# Fitting a minibinder to the Trp operon repressor

A cysteine, flanked by a leucine and a lysine, sits on a helix in an arginine- and lysine-rich stretch of the bacterial Trp operon repressor. This protein is our target, and the binder is a helical miniprotein of 86 residues.

Target sequence: MQTDYDDLIKIFTNITDEKSMKQLFEELFTAGEQKDFTLRWNLMKDLYRGIPQREIAANYKISLCKITRGSKILKQKGSYCRKILSDRYDDHLHI

Starting binder: SALRAAQALLAMFEAGEENPEMEKLMDRADNGDWGFSDEEYALINASYNAVSKKKGIKSLADILKYLEKEYGVDKPFLKEIIAKAQ

Predicted starting complex, target first:
């Protein structure tokens, strides 16, 4: 199983349109998993934008534990999630 | 006590999402329910002891610093949660 991980990643990187990506995402992940991934992304957006953790917890009705996991991901050196959010919210890069 | 509540929070955070029992306890604590059973406290204590030994955590101040540093916890929010546990 571990040796097939890269094959799955390559499948994701080969998808070039939103419709196909959505279909694959919905086929590979359960509804609960889809909700968890979406929630984690949304809370990381809020954390990056500086929304207080107390407010995030109230808005999504989720535990501090889930919020802090998102915060840890954004704090990690080389975080790709942080790179995406920086590109989106800081400034559009030239060229 | 404040120390015991902080110890429980550290144990819950270190267990992560892959431990549904600890996540469930965290959800209860967030809602103000700290009435954990002896069995639930045994789980919490085992997790805390492992982390505290490994990281050299000895005091309430150590726990708060660790949670802020490793998990990005908003310290005023953390203190509010701990106060509600008392």
């Amino acid at each position: 199983m571990q040796t097939d991980y890269d094959d799955l990643i390559k499948i994701f990187t080969n998808i070039t349109d939103e419709k196909s990506m959505k279909q694959l995402f919905e086929e590979l992940f359960t509804a609960g998993e889809q909700k968890d991934f979406t929630l984690r992304w949304n809370l990381m957006k809020d954390l990056y934008r500086g929304i207080p953790q107390r407010e995030i917890a109230a808005n999504y009705k989720i535990s501090l534990c889930k919020i802090t996991r998102g915060s840890k991901i954004l704090k990690q050196k080389g975080s790709y999630c942080r790179k995406i959010l920086s590109d989106r919210y800081d400034d559009h890069l030239h060229i | 006590s404040a120390l015991r509540a902080a110890q429980a929070l550290l144990a819950m955070f270190e267990a992560g999402e892959e431990n549904p029992e600890m996540e469930k306890l965290m959800d209860r604590a967030d809602n103000g329910d700290w009435g954990f059973s002896d069995e639930e406290y045994a789980l919490i204590n085992a997790s805390y002891n492992a982390v505290s030994k490994k990281k050299g955590i000895k005091s309430l101040a150590d726990i708060l610093k660790y949670l802020e540093k490793e998990y990005g916890v908003d310290k005023p929010f953390l203190k509010e949660i701990i106060a509600k546990a008392q």

All structures and outcomes here are computed rather than measured, so real binding may differ. Each round alters the best design so far, the incumbent, and is judged against it. Every change is made in the binder.

## Helix 1 and the turn between helices 4 and 5

Round 1. Our budget covers only variants predicted to bind better. Does p.Phe13His + p.Glu70Asp + p.Val73Ile qualify? The positions lie in helix 1, helix 4 and the following loop. The starting binder cannot be placed reliably on the target, so their contacts are unknown.

Result: It doesn't; predicted binding is flat. The variant cannot be placed either, and the starting design remains the incumbent.

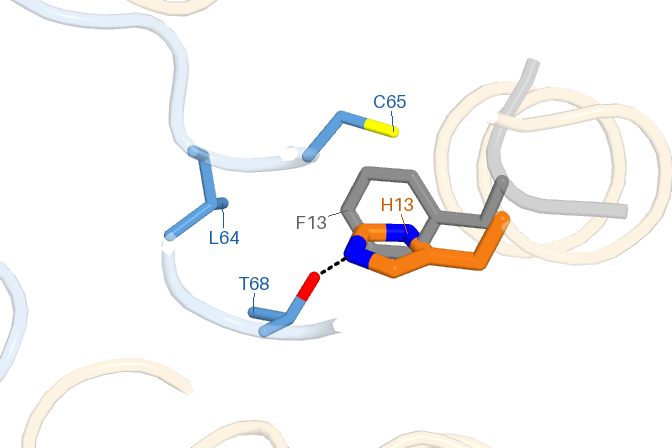
The p.Phe13His change, with the old side chain in gray, the new one in orange, and target Leu64, Cys65 and Thr68 in blue. Each close-up shows one of several predicted models, with close polar atoms joined by dashes; only those that persist from model to model count as bonds in the text.

Round 2. Is there any binding benefit from p.Asp74Gly, which removes an acidic loop side chain with no known partner?

Result: None. It's a predicted liability. Placement stays uncertain, though losing a negative charge or loosening the loop could be the cost.

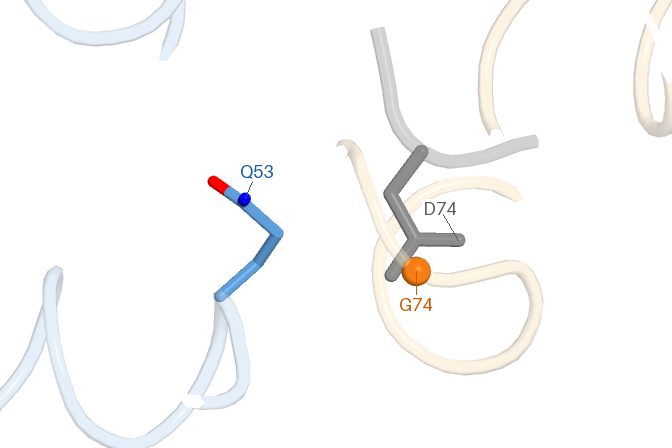
The p.Asp74Gly change, with target Gln53.

Round 3. Would p.Gly72Tyr + p.Phe77Leu + p.Glu80Lys make binding worse or better? It enlarges a loop glycine and, in helix 5, removes a ring and reverses a charge, all at positions without established contacts.

Result: Worse, by prediction. With no dependable complex to inspect, no single change can be blamed.

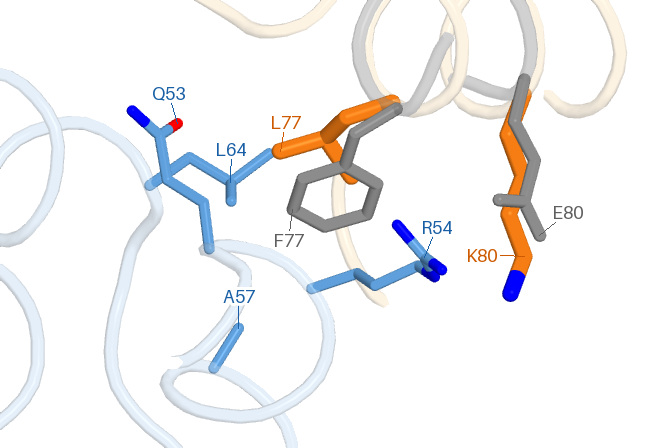
The p.Phe77Leu + p.Glu80Lys changes, with target Gln53, Arg54, Ala57 and Leu64.

Round 4. Does p.Glu68Pro + p.Asp74Asn earn a place in the budget? It removes acids from helix 4 and the loop, neither with a known partner.

Result: It doesn't; predicted binding goes down. The docking remains unresolved. Proline may disrupt the helix, but the lost charges could also matter.

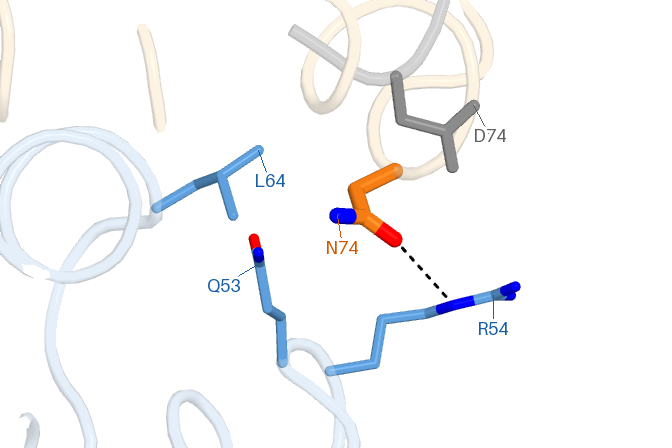
The p.Asp74Asn change, with the old binder laid onto the new pose and target Gln53, Arg54 and Leu64 drawn.

Round 5. Is anything gained from p.Phe13Asn + p.Val73Asp? Hydrophobic residues in helix 1 and the loop, their contacts undetermined, become polar.

Result: Nothing; the pair is expected to hurt binding. No clear binding mode emerges, although the variant may be giving up useful nonpolar surface.

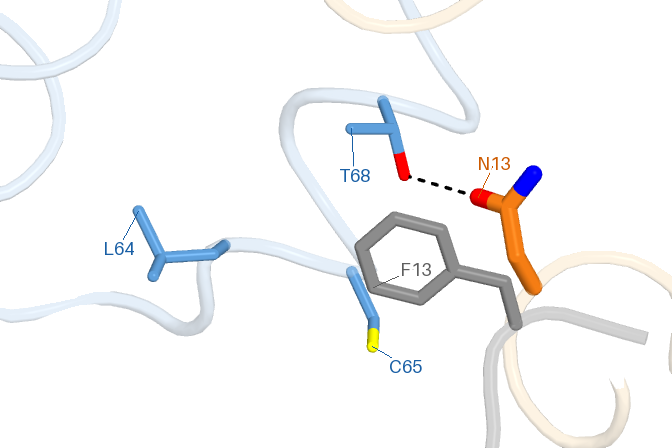
The p.Phe13Asn change, with target Leu64, Cys65 and Thr68.

Round 6. Would p.Phe13His + p.Phe77His weaken binding or strengthen it? These phenylalanines, in helices 1 and 5, have no assigned partners.

Result: Weaken it, the prediction says, again without a trustworthy placement. Since p.Phe13His is also part of the neutral round 1, suspicion falls on position 77, but neither round isolates it.

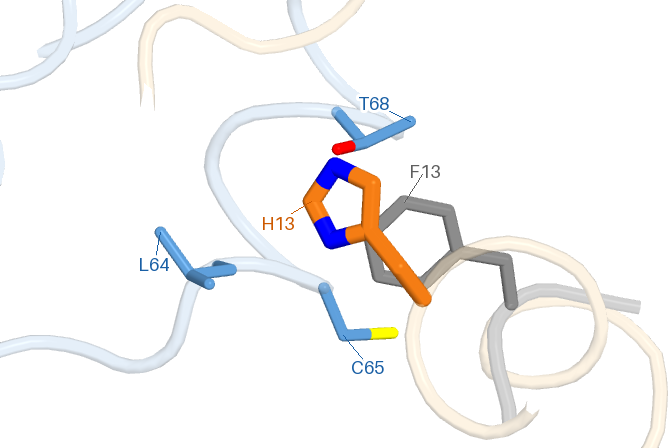
The p.Phe13His change, with target Leu64, Cys65 and Thr68.

Round 7. Is p.Glu17Asp + p.Phe77Trp worth paying for? It shortens an acid in the loop after helix 1 and enlarges a ring in helix 5, neither with known contacts.

Result: It isn't; computed binding is about the same. The binder still has no settled position on the target.

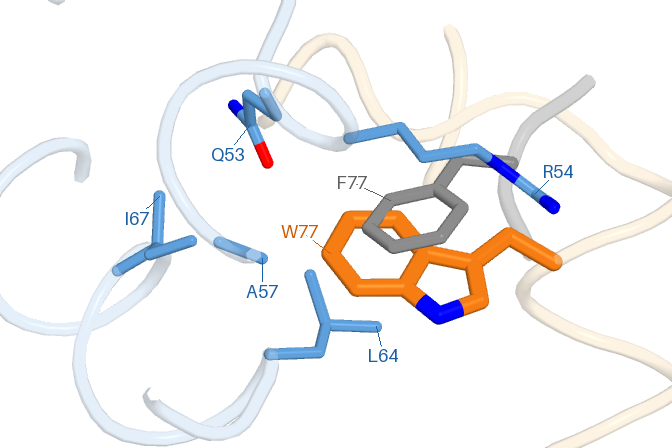
The p.Phe77Trp change, with target Gln53, Arg54, Ala57, Leu64 and Ile67.

Round 8. Does any benefit come from p.Val73Leu + p.Phe77Glu + p.Ile81Met? The original residues are hydrophobic, lie in the loop and helix 5, and have no identified partners.

Result: None; modelled binding suffers. There are no reliable contacts to explain why. Trading a ring for a charge is the most drastic change, but it is only a suspect.

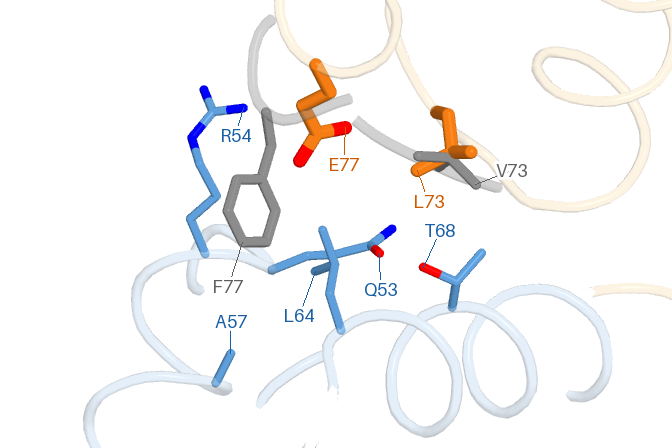
The p.Val73Leu + p.Phe77Glu changes, with target Gln53, Arg54, Ala57, Leu64 and Thr68.

Round 9. Hypothetically, would p.Lys69Arg make the binder worse or better? What this helix 4 lysine touches is unknown.

Result: Neither, by prediction. The swap preserves the positive charge and leaves the docking uncertain.

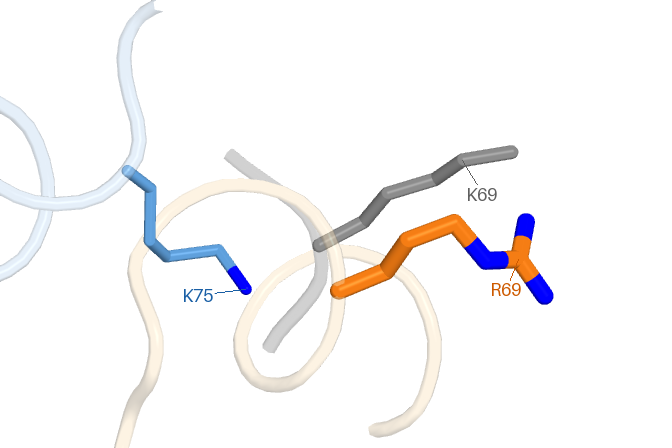
The p.Lys69Arg change, with target Lys75.

Round 10. Does p.Asp74Glu qualify for the budget? The loop aspartate, with no known partner, grows by one methylene group.

Result: It qualifies; predicted binding goes up, and this becomes the incumbent. The binder now has a credible placement, with Glu74 just grazing target Pro52 and Gln53. Extra reach may help the acid approach them, though such light contact hardly explains the whole gain.

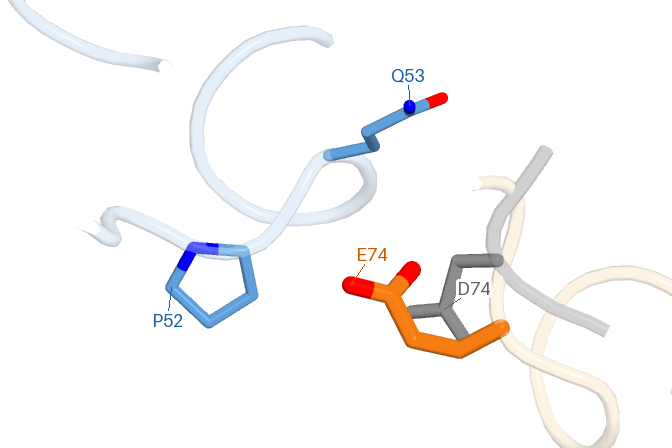
The p.Asp74Glu change, with target Pro52 and Gln53.

## The binder's acids and the target's basic side chains

Round 11. Is there any benefit from p.Glu23Ile + p.Glu80Gln? In helix 2, Glu23 hydrogen-bonds to target Ser63, rests against Ser63 and Cys65, and forms a salt bridge with Lys66. In helix 5, Glu80 pairs with target Arg54.

Result: None. It's a large predicted liability, and the binder loses its defined placement. Neither replacement can form a salt bridge, which probably matters on this positively charged surface.

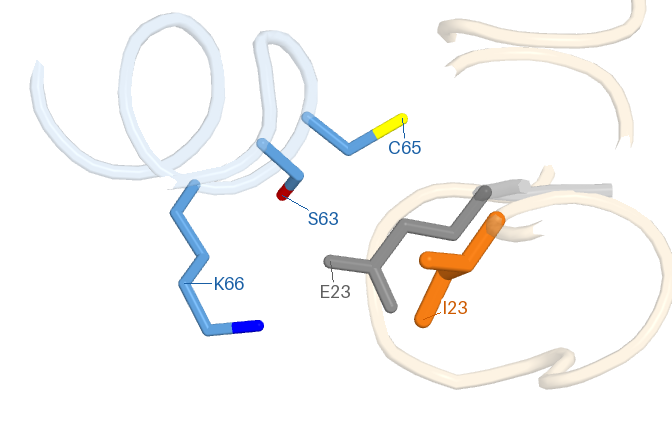
The p.Glu23Ile change, with the variant laid onto the earlier design's pose and target Ser63, Cys65 and Lys66 drawn.

Round 12. Would p.Glu17Asp + p.Glu18Leu leave binding worse or better? Loop residue Glu17 forms salt bridges with target Arg40, Lys66 and Arg69 and leans on the latter two. Its neighbor Glu18 has no consistent target contact.

Result: Far worse, in the prediction, and the complex becomes uncertain. Aspartate may fall short of those partners, or leucine may disturb the loop. The neutral round 7 also includes p.Glu17Asp, but that incumbent has no defined interface to lose.

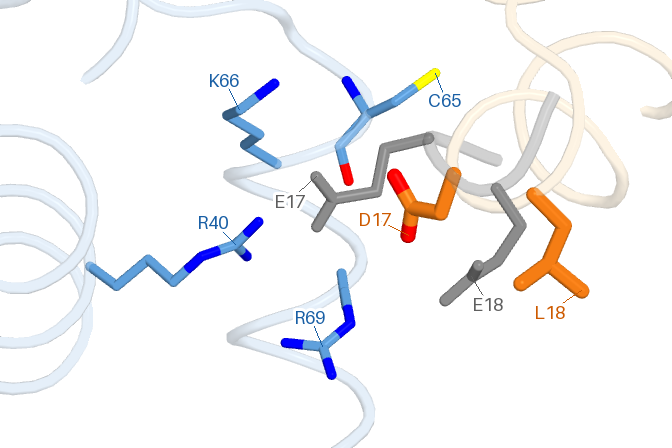
The p.Glu17Asp + p.Glu18Leu changes, with the variant laid onto the earlier design's pose and target Arg40, Cys65, Lys66 and Arg69 drawn.

Round 13. Does p.Glu23Val alone make the budget? It replaces the glutamate that meets target Ser63, Cys65 and Lys66.

Result: It doesn't; predicted binding drops steeply, and no reliable placement survives. Like isoleucine in round 11, valine is uncharged and branches near the backbone. Both may fail by losing the salt bridge and by suiting a helix less well.

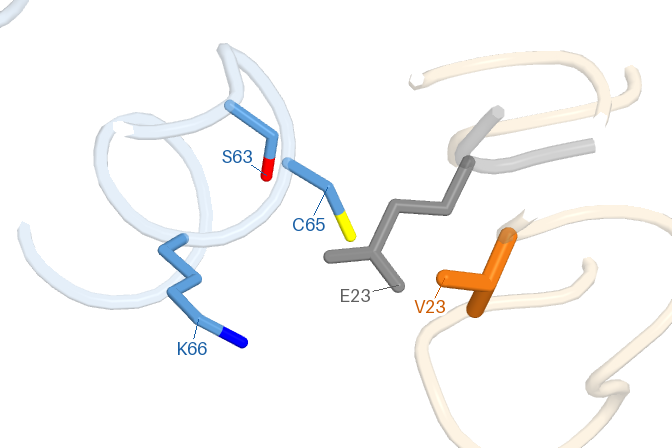
The p.Glu23Val change, with target Ser63, Cys65 and Lys66.

## Around target Gln53, Leu64 and Thr68

Round 14. Is there any benefit from p.Gly16Ala + p.Asp30Ala + p.Val73Ile? Gly16 in helix 1 brushes target Cys65, Asp30 in helix 2 lies against target Leu64, and loop residue Val73 touches target Thr68.

Result: Yes, a predicted benefit, and all three changes carry forward. Ile73 reaches both target Leu64 and Thr68, while Ala16 and Ala30 only skim target Cys65 and Leu64, respectively. Binder Tyr71 gains a backbone hydrogen bond to target Thr68, and binder Phe77 meets target Ala57. Binder Glu17 loses its salt bridge to target Arg40 and its packing against Lys66.

Fuller nonpolar cover for target Leu64 may help, as may alanine's preference for helices. The credit cannot be divided, and p.Val73Ile also appears in the neutral round 1.

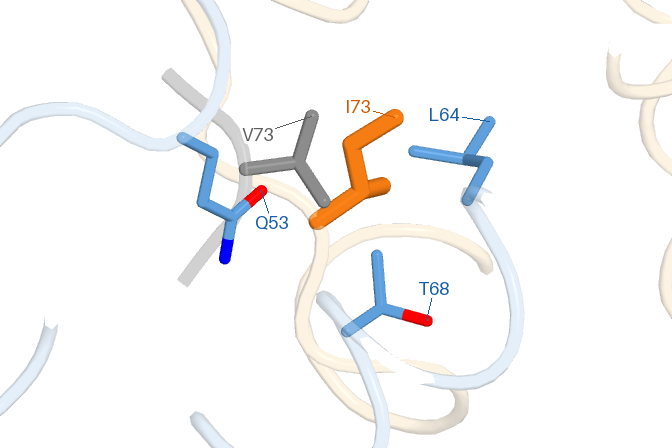
The p.Val73Ile change, with target Gln53, Leu64 and Thr68.

Round 15. Would p.Glu74Tyr make binding worse or better? Glu74 now nestles against target Gln53. Its backbone hydrogen-bonds to that residue, and its side chain bonds to the Gln53 backbone.

Result: Much worse, as modelled. Tyr74 keeps the packing and the bond from its own backbone, but the side-chain bond disappears. A carboxylate with enough reach seems to matter, which fits glutamate outdoing aspartate and the setbacks with glycine and the asparagine-containing variant.

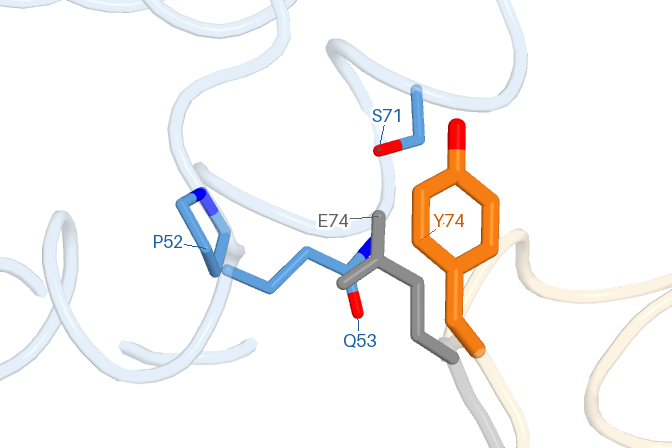
The p.Glu74Tyr change, with target Pro52, Gln53 and Ser71.

Round 16. Does p.Met26Tyr + p.Glu68Leu justify the expense? Met26 in helix 2 sits against target Leu64 and Cys65, while Glu68 in helix 4 makes no lasting target contact.

Result: It does; predicted binding rises, and both changes join the incumbent. Tyr26 keeps methionine's partners and adds packing and a hydrogen bond with target Thr68. Leu68 has no regular contact. Binder Phe13 shifts from target Leu64 to Cys65 and Arg69, making a backbone hydrogen bond to the arginine, while binder Glu23 lets go of target Ser63.

Tyrosine plausibly suits this spot by offering a ring to the nonpolar patch and a hydroxyl to the threonine. An indirect effect of binder Leu68 remains possible.

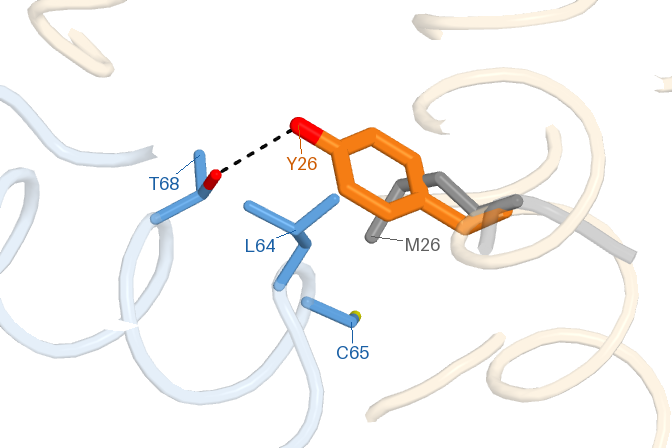
The p.Met26Tyr change, with the old binder laid onto the new pose and target Leu64, Cys65 and Thr68 drawn.

Round 17. Is there any benefit from p.Gly72Leu? This loop glycine hydrogen-bonds through its backbone to target Gln53.

Result: None. It's a major predicted liability. Leu72 keeps that bond and touches target Lys75, and binder Glu74 gains a backbone hydrogen bond to target Gln53, but binder Glu14 loses its salt bridge with target Lys72. These contacts don't readily explain so large a drop. The loop may need a backbone shape that glycine adopts more easily.

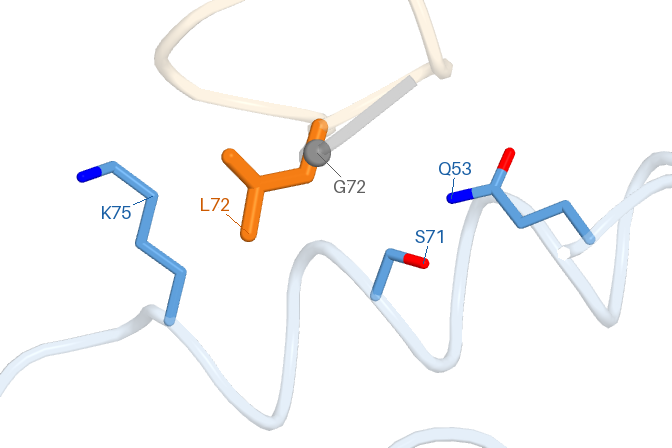
The p.Gly72Leu change, with target Gln53, Ser71 and Lys75.

## The whole interface

The best design comes from round 16 and carries p.Gly16Ala + p.Met26Tyr + p.Asp30Ala + p.Glu68Leu + p.Val73Ile + p.Asp74Glu. It is predicted to bind far better than the start, and its interface is modelled with confidence.

Final binder: SALRAAQALLAMFEAAEENPEMEKLYDRAANGDWGFSDEEYALINASYNAVSKKKGIKSLADILKYLLKEYGIEKPFLKEIIAKAQ

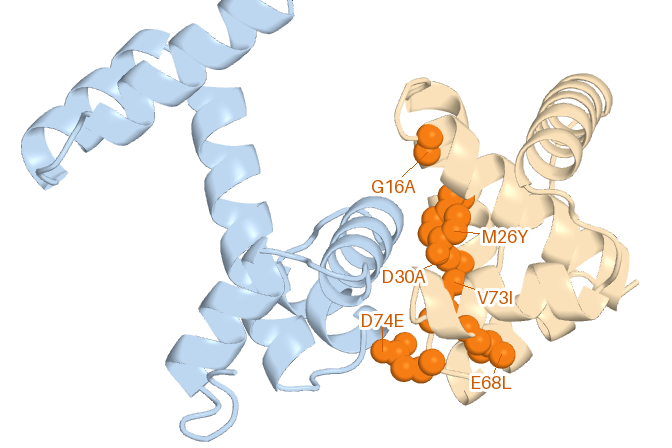
The final complex, with the target in pale blue, the binder in pale orange, and side chains that differ from the start as orange spheres.

What does this target want? At the center, the predictions favor aromatic and nonpolar cover for target Leu64, Cys65 and Thr68, supplied by binder Phe13, Tyr26, Ala30, Tyr71, Ile73 and Phe77. At position 26, a ring that can also hydrogen-bond appears to fit well.

Around that patch, they favor acids. Binder Glu14, Glu23 and Glu80 pair with target Lys72, Lys66 and Arg54, respectively, while binder Asp27 hydrogen-bonds to target Ser63 and the backbone of Leu64 and Cys65. Binder positions 14, 27 and 71 are never varied, so their case rests on contacts alone. In the loop facing target Gln53, the preferred residues are glycine at 72 and glutamate at 74.

The predictions argue most clearly against a branched hydrophobic residue at binder position 23, bulk at 72, and losing the carboxylate at 74. With less certainty, because the changes come in groups, they also discourage polar replacements at 13, 73 and 77, proline in helix 4, removing the acid at 80, and altering Glu17 and Glu18 together.